The starting design is a 125-residue nanobody directed at an MmcQ/YjbR family DNA-binding protein from an Acidobacteriota bacterium, possibly a single domain of that protein. Every structure and every change in binding here comes from computer modelling, and none is measured.

Target: MSYEAMRRLALALPGVEEGTCYGTPAWRVAGKLFARLREDGALVLRTDLDERERLMSSDPEAFYVTDHYLAYPWVLVRLSNVRRDRLRALIDSAWQRSAPKTLRADVGPRGKKA

Starting design: EVQLVESGGGLVQPGGSLRLSCAASGVTSSIVASGWFRQAPGKGREFVATHARIGSGYRTNYADSVKGRFTISRDNAGNSVYLQMNSLRAEDTAVYYCLFEEERNIEGLITTEYWGQGTQVTVSS

In silico complex, binder last:
Amino acid sequence: MSYEAMRRLALALPGVEEGTCYGTPAWRVAGKLFARLREDGALVLRTDLDERERLMSSDPEAFYVTDHYLAYPWVLVRLSNVRRDRLRALIDSAWQRSAPKTLRADVGPRGKKA
Amino acid sequence: EVQLVESGGGLVQPGGSLRLSCAASGVTSSIVASGWFRQAPGKGREFVATHARIGSGYRTNYADSVKGRFTISRDNAGNSVYLQMNSLRAEDTAVYYCLFEEERNIEGLITTEYWGQGTQVTVSS
């Protein structure tokens, strides 16, 4: 996946605004960070510690963590090693972990995102 | 409370130059980055440039669309950030917003953004 394709996936979600985190691109919903790009091109995504372990175990070439994030619910993603459909699902999940309940309610079982 | 005031916008012809300024007040010692975004009518905010602390030094980043034409800088005290815009084009027309990032030690290295009110830049013949 390219950066521009990833960026479009993030911005398509309800209430997402682009800003920065330590001077590199970042995406927030209602002020809560769910994704940021590192200078080296790695995408840092909100997750939980159990899911991070599963991702890293199943696909260590795509998913990893650094000491800096080890105690926190973030996973690092090598964009070149992740397919679009999988990255979309991961970004959507990161957004759901951070979005307020009212925004999540706009995405019904069969509906489109608002 | 951190407050930001942009200045330096205006009307300029293609190929011209402008220098934007952003002054911060109420700044704490935990400001780790500053920068500029812009928003054209009917579009979302887009990244332009940042100046960010990296260890004991600093790093600048630019959007591809402005590399080589725009230069971000800050004063020695770090309370003001500037954007020198050269070789301006019609597509640079937008409201330009400055931002400052305050470090928050919540769930990792997370920052809070403070945004200015914006200054209009219009590039038109």

Numbering is sequential along each chain, without antibody conventions. The nanobody lies across the target's E18–C21 strand and the following loop, Y22 and G23. From its framework, F37 covers the strand and R45 forms a salt bridge with target E17. Its CDR1 meets Y22, its CDR2 meets G23 and E39, and its CDR3 stretches from the strand to the target's R28, R46, H68 and W74. All substitutions are in the nanobody, and each mutant is built from, and compared with, the working design, the best so far.

## Mutant 1

Problem: If we introduce I54V+L99I+E113L, does predicted binding go down?

Solution: No, it goes up. In CDR3, I99 settles against target T20, which leucine only grazed. L113 stays against target G19 but gives up glutamate's salt bridge to R28 and hydrogen bond to the T20 backbone. V54 in CDR2 just brushes target E39. Elsewhere, binder L109 gains target Y69, and binder E107 loses its backbone hydrogen bond to W74. Nonpolar cover may suit this strand, though no substitution can be credited alone. This becomes the working design.

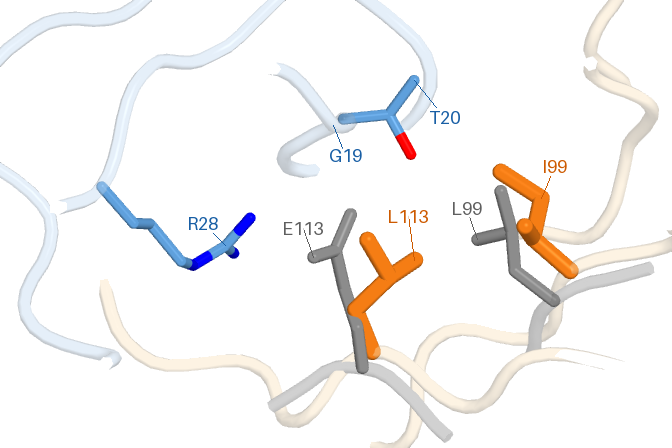
E113L and L99I beside target G19, T20 and R28, with old side chains gray, new ones orange and target residues blue. In every panel, a dashed line is a polar contact in that particular model; the text goes by what most predictions agree on, which may be fewer bonds.

## Mutant 2

Problem: Would V54K+E101Q+L113P outcompete the working design for the target?

Solution: No, it is predicted to lose heavily, and the model finds no reliable pose. Binder E101 in CDR3 normally lies against target T20 and C21, hydrogen-bonding to T20 and the backbone of Y22 and G23. Glutamine removes the charge and turns an acceptor oxygen into a donor group, which may spoil that fit. Proline could also distort the backbone at 113, while lysine adds charge at the peripheral position 54.

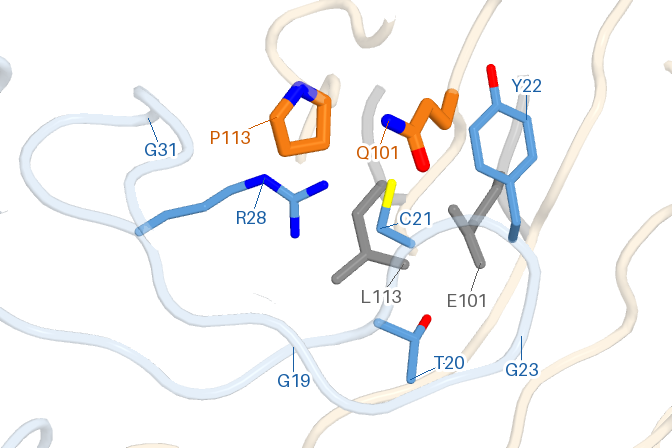
E101Q and L113P near target G19 through G23 and R28.

## Mutant 3

Problem: A52I+I106L: good idea or bad idea for binding?

Solution: Bad idea; predicted binding drops. In CDR2, A52 only skims target Y22 and G23, whereas isoleucine presses on G23. In CDR3, L106 reaches Y22 where isoleucine had no lasting contact. The framework also gains contacts with target E18, P25 and E39. These additions do not explain the decline.

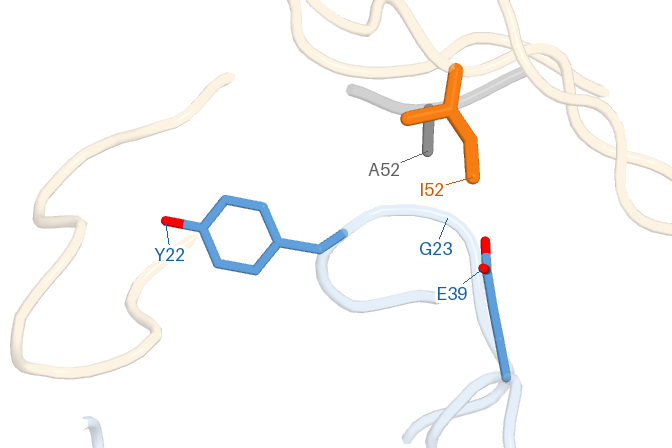
A52I with target Y22, G23 and E39.

## Mutant 4

Problem: Does T50N+I99L+L113Y lower predicted binding?

Solution: Yes, sharply, and no dependable pose emerges. T50 in CDR2 rests on target G23 and hydrogen-bonds to its backbone, a fit that asparagine's longer, flat side chain may not reproduce. Position 99 returns to the leucine that scarcely reached target T20, and tyrosine at 113 may be too large beside G19.

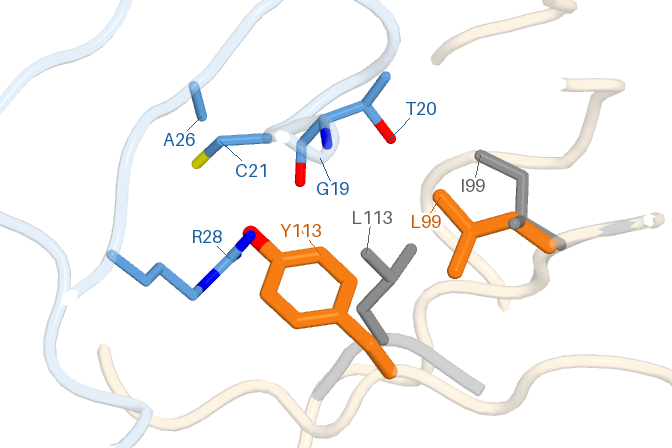
L113Y and I99L laid onto the earlier design's pose, near target G19, T20 and R28.

## Mutant 5

Problem: Could L109Y+T111R beat the working design for the target?

Solution: No, the model puts it far behind and cannot place it with confidence. Both positions are in CDR3. L109 nestles among the target's L33, Y69 and W74, where tyrosine may not fit. T111 touches target Y22 and hydrogen-bonds to R28, so arginine there would bring like charges together. Either could be responsible.

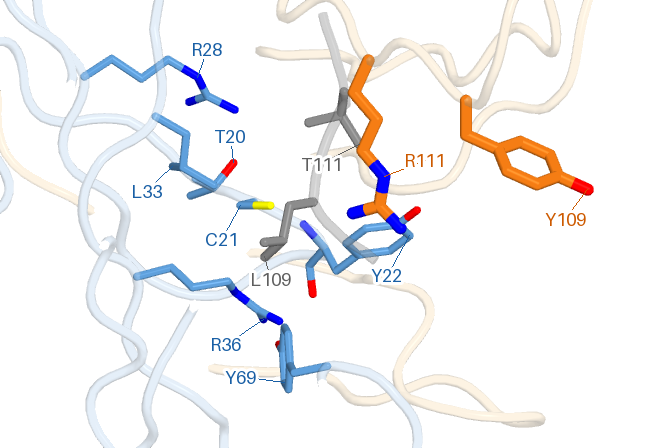
T111R and L109Y laid onto the earlier design's pose, among target Y22, R28, L33 and Y69.

## Mutant 6

Problem: Is E107H+G108Y+T111Y a good or a bad idea for binding?

Solution: A bad one, as modelled binding falls. In CDR3, H107 and Y108 both lean on target Y72, where the old residues made only glancing contacts, and H107 forms a backbone hydrogen bond to W74. Y111 covers target C21 and Y22 but bonds to R28 through backbone instead. Binder E103 loses its hydrogen bond to Y22, and I99 leaves T20. Those losses may outweigh the added contacts.

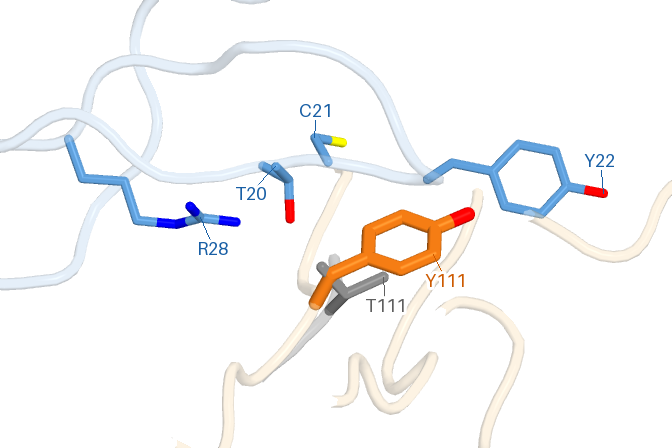
T111Y beside target T20, C21, Y22 and R28.

## Mutant 7

Problem: With I99V+E101V, is binding expected to go down?

Solution: Yes, steeply, with no trustworthy pose. Valine shortens the binder's reach toward target T20 at position 99. At 101, it cannot make glutamate's hydrogen bonds to T20, Y22 and G23. Leaving those polar groups unpartnered is the likelier cause, though the substitutions are not separated.

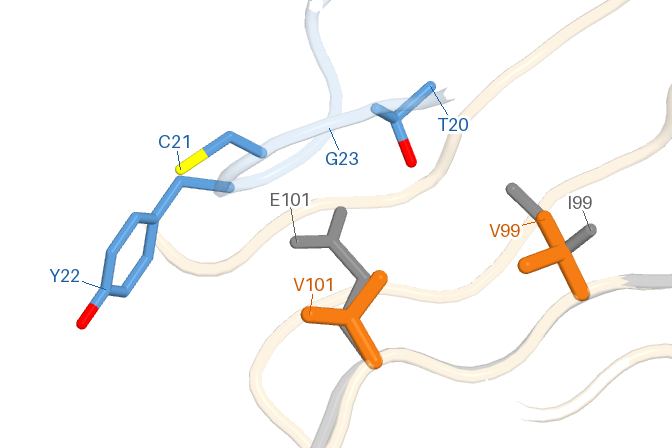
E101V and I99V laid onto the earlier design's pose, facing target T20 through G23.

## Mutant 8

Problem: Would E103G+G108Y+T111V win the target from the working design?

Solution: No, the prediction is that it would lose. Glycine at 103 in CDR3 gives up the hydrogen bond to target Y22. V111 keeps threonine's shape and its contact with Y22, but lacks the hydroxyl and loses the bond to R28. Y108 reaches target Y72, and small gains appear at Y22 and R7, apparently too little to compensate.

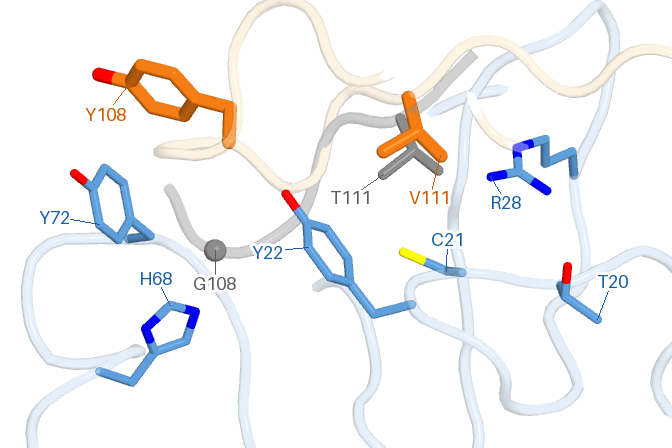
T111V and G108Y with target Y22, R28, H68 and Y72.

## Mutant 9

Problem: E107Y+T111P: helpful or harmful for binding?

Solution: Harmful; computed binding weakens. Y107 finds no stable partner, where glutamate brushed target Y72. P111 lies against target C21 and Y22 without bonding to R28, and binder L109 slips off W74. The pattern so far suggests that nonpolar contact at 111 is a poor replacement for threonine's hydrogen bond.

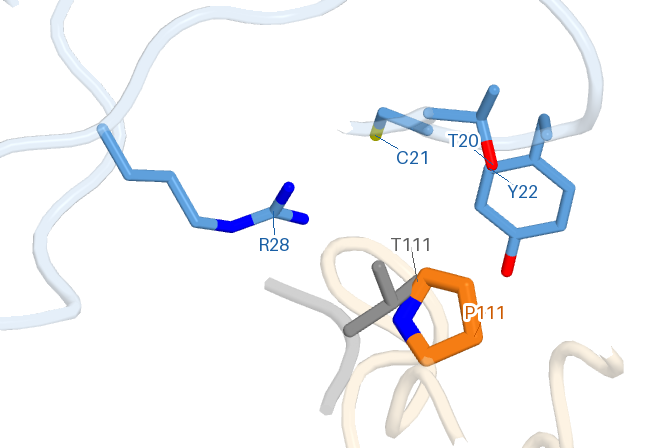
T111P next to target C21, Y22 and R28.

## Mutant 10

Problem: If we make T50V+E101R+L113V, does modelled binding drop?

Solution: Yes, by a wide margin, and the pose becomes uncertain. V50 has no hydroxyl to offer the target's G23 backbone. R101 puts a long, positive donor where an acidic acceptor met the target's T20–G23 turn. V113 shortens the side chain over target G19. Disrupting 50 and 101 together may leave that turn with little to hold it.

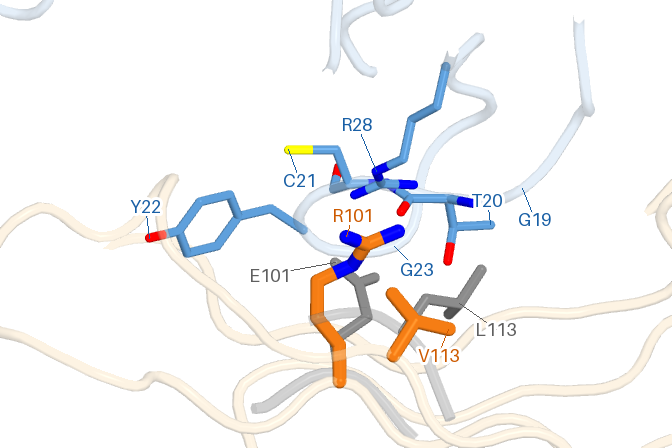
E101R and L113V laid onto the earlier design's pose, near target G19 through G23 and R28.

## Mutant 11

Problem: Would E101T+L109M outcompete the working design?

Solution: No, it is expected to trail badly, with no convincing pose. Threonine can hydrogen-bond, but is probably too short to span target T20, Y22 and G23 as glutamate does. Methionine keeps position 109 nonpolar for the target's L33, Y69 and W74, but its own effect cannot be read from this pair.

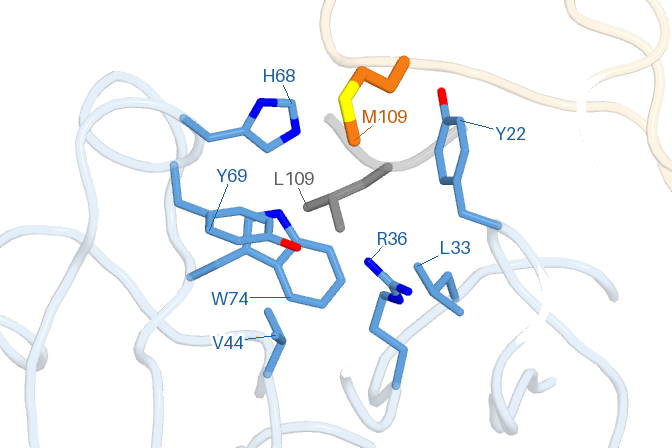
L109M laid onto the earlier design's pose, among target Y22, L33, Y69 and W74.

## Mutant 12

Problem: How about E101F+E107T, good or bad for binding?

Solution: Bad; predicted affinity plunges, and the model settles on no reliable arrangement. Phenylalanine presents a bulky ring with no hydrogen-bonding groups to the target's T20–G23 turn. Since binder E107 only skims target Y72, the substitution at 101 is the stronger suspect.

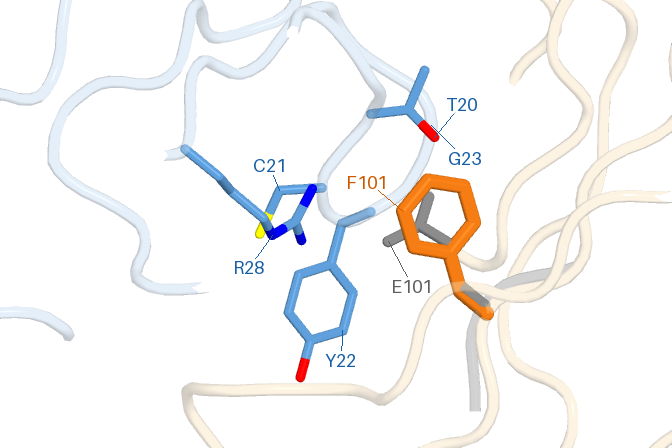
E101F laid onto the earlier design's pose, against target T20 through G23 and R28.

## Mutant 13

Problem: Does introducing E107I+T111A reduce predicted binding?

Solution: Yes, greatly, leaving no credible pose. Isoleucine removes a charge that sat loosely near target Y72. Alanine at 111 lacks both the hydroxyl for target R28 and some of the bulk that met Y22. That double loss may matter, but this mutant alone cannot assign the cause.

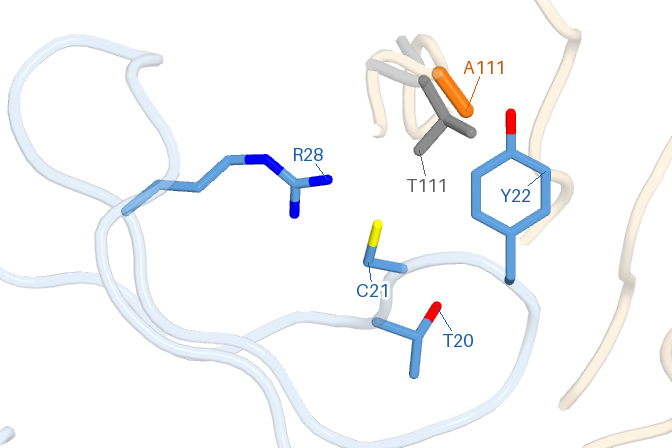
T111A near target C21, Y22 and R28.

## Mutant 14

Problem: Would E101M+G108R displace the working design from the target?

Solution: No, the model ranks it far lower and gives no dependable pose. Methionine has roughly glutamate's length without the carboxylate that engages target T20, Y22 and G23, which suggests that reach alone is insufficient. Arginine also brings bulk and charge to 108, where glycine just grazed target Y22 and H68.

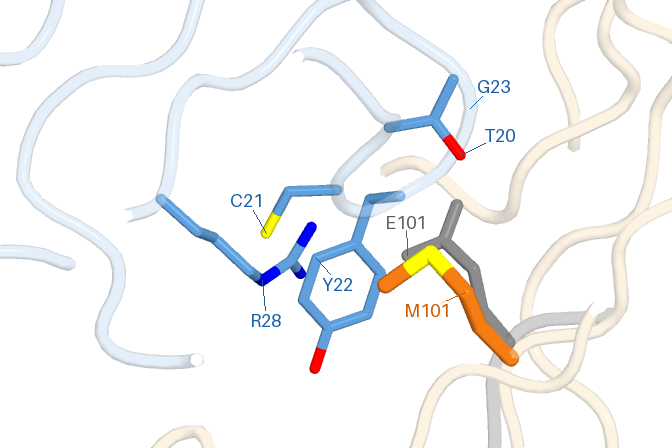
E101M laid onto the earlier design's pose, beside target T20 through G23.

## Mutant 15

Problem: T50F+E107Y: good idea or bad idea?

Solution: Bad idea; predicted binding falls a long way, with no secure pose. Phenylalanine at 50 cannot hydrogen-bond to the target's G23 backbone and probably crowds it. E107Y, near target Y72, still allowed a pose in mutant 9, which points toward T50F without isolating it.

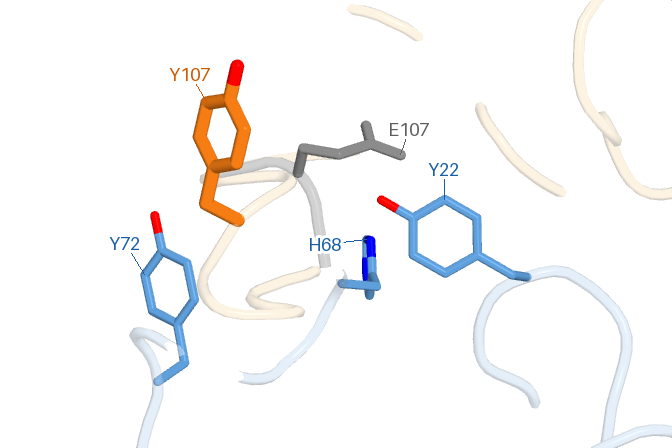
E107Y with target Y22, H68 and Y72.

## Mutant 16

Problem: If we introduce G108F+I110Y, does computed binding go down?

Solution: No, it rises. Neither new CDR3 ring holds a steady target contact, whereas G108 had brushed target Y22 and H68, and I110 was already out of contact. Framework F47 gains a backbone hydrogen bond to target E18 and rests on P25, while binder I99 leaves T20. The F47 contacts also appear in mutants 3 and 6, so they do not explain the gain. An effect on the loop's shape is possible. This becomes the working design.

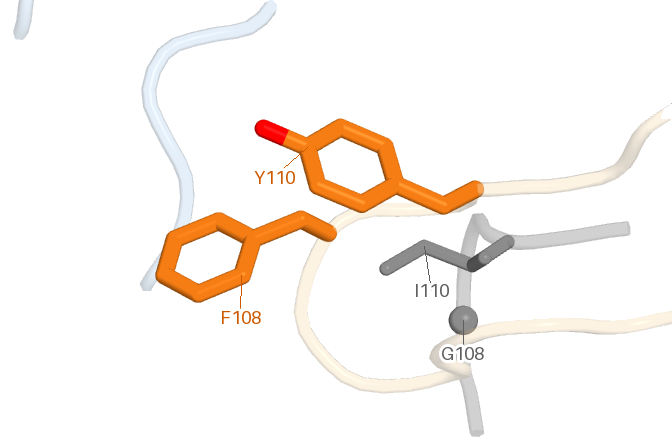
G108F and I110Y, with the old binder laid onto the new pose and no target residue close enough to draw.

## Mutant 17

Problem: Would S30N+E107I outcompete the working design for the target?

Solution: Yes, the model expects it would. Position 30 in CDR1 has no steady target contact as serine or asparagine. E107 rests on target Y72 in the working design. Isoleucine gives up that contact, and neighbouring binder F108 now lies against the target's H68, Y69 and Y72. The loop may shift to let the ring meet this aromatic patch, though S30N could contribute. E107I also appears in mutant 13, which casts more suspicion on T111A there, although the backgrounds differ. Both substitutions are kept.

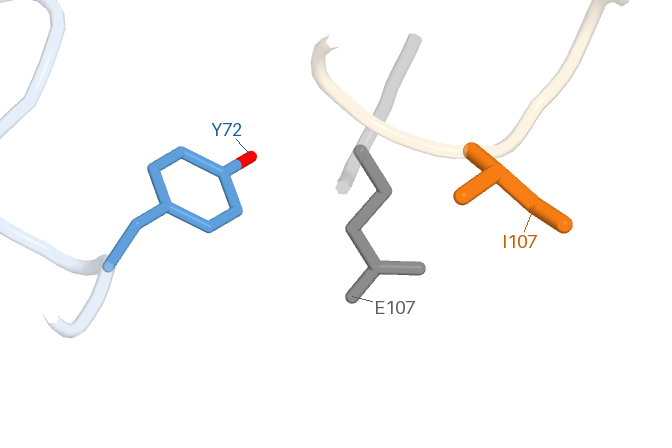
E107I beside target Y72.

## What the target wants

Mutant 17 is the best design overall, carrying S30N+I54V+L99I+E107I+G108F+I110Y+E113L. It is predicted to bind far better than the starting design, with a confidently modelled interface.

Final design: EVQLVESGGGLVQPGGSLRLSCAASGVTSNIVASGWFRQAPGKGREFVATHARVGSGYRTNYADSVKGRFTISRDNAGNSVYLQMNSLRAEDTAVYYCIFEEERNIIFLYTTLYWGQGTQVTVSS

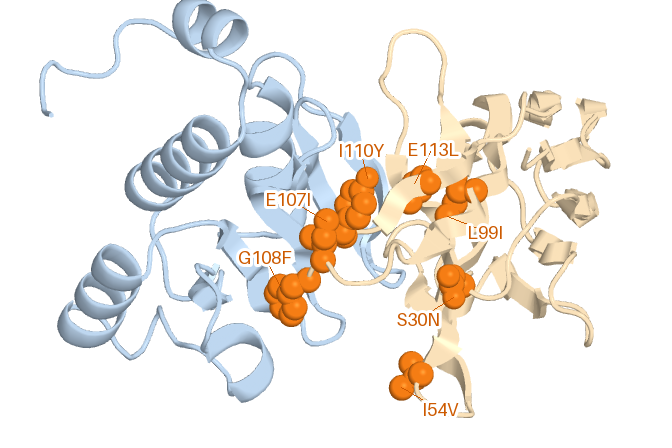
The whole final complex, with the target pale blue, the binder pale orange and side chains that differ from the start as orange spheres.

The predictions favor small or precisely fitted polar side chains around the target's T20–G23 turn. Binder E101 supplies a carboxylate for T20 and the loop backbone, and T50 a compact hydroxyl for G23. E103 hydrogen-bonds to target Y22, and T111 touches Y22 while bonding to R28. Every mutant altering one of these positions fares worse, and those altering 50 or 101 lose a reliable pose, although other substitutions always accompany them.

Around that centre, the predictions favor nonpolar cover. Framework F37 and F47, along with L113, lie over the target's E18–T20 strand. Binder L109 sits among the target's C21, Y22, L33, Y69 and W74, and F108 offers a ring to H68, Y69 and Y72, with a nonpolar neighbour at 107.

The modelling argues against replacing the glutamate at 101, removing the hydroxyls at 50 and 111, or placing positive charge beside target R28. It also argues against adding bulk just to make more contacts, since several mutants gain them and are still predicted to bind less well.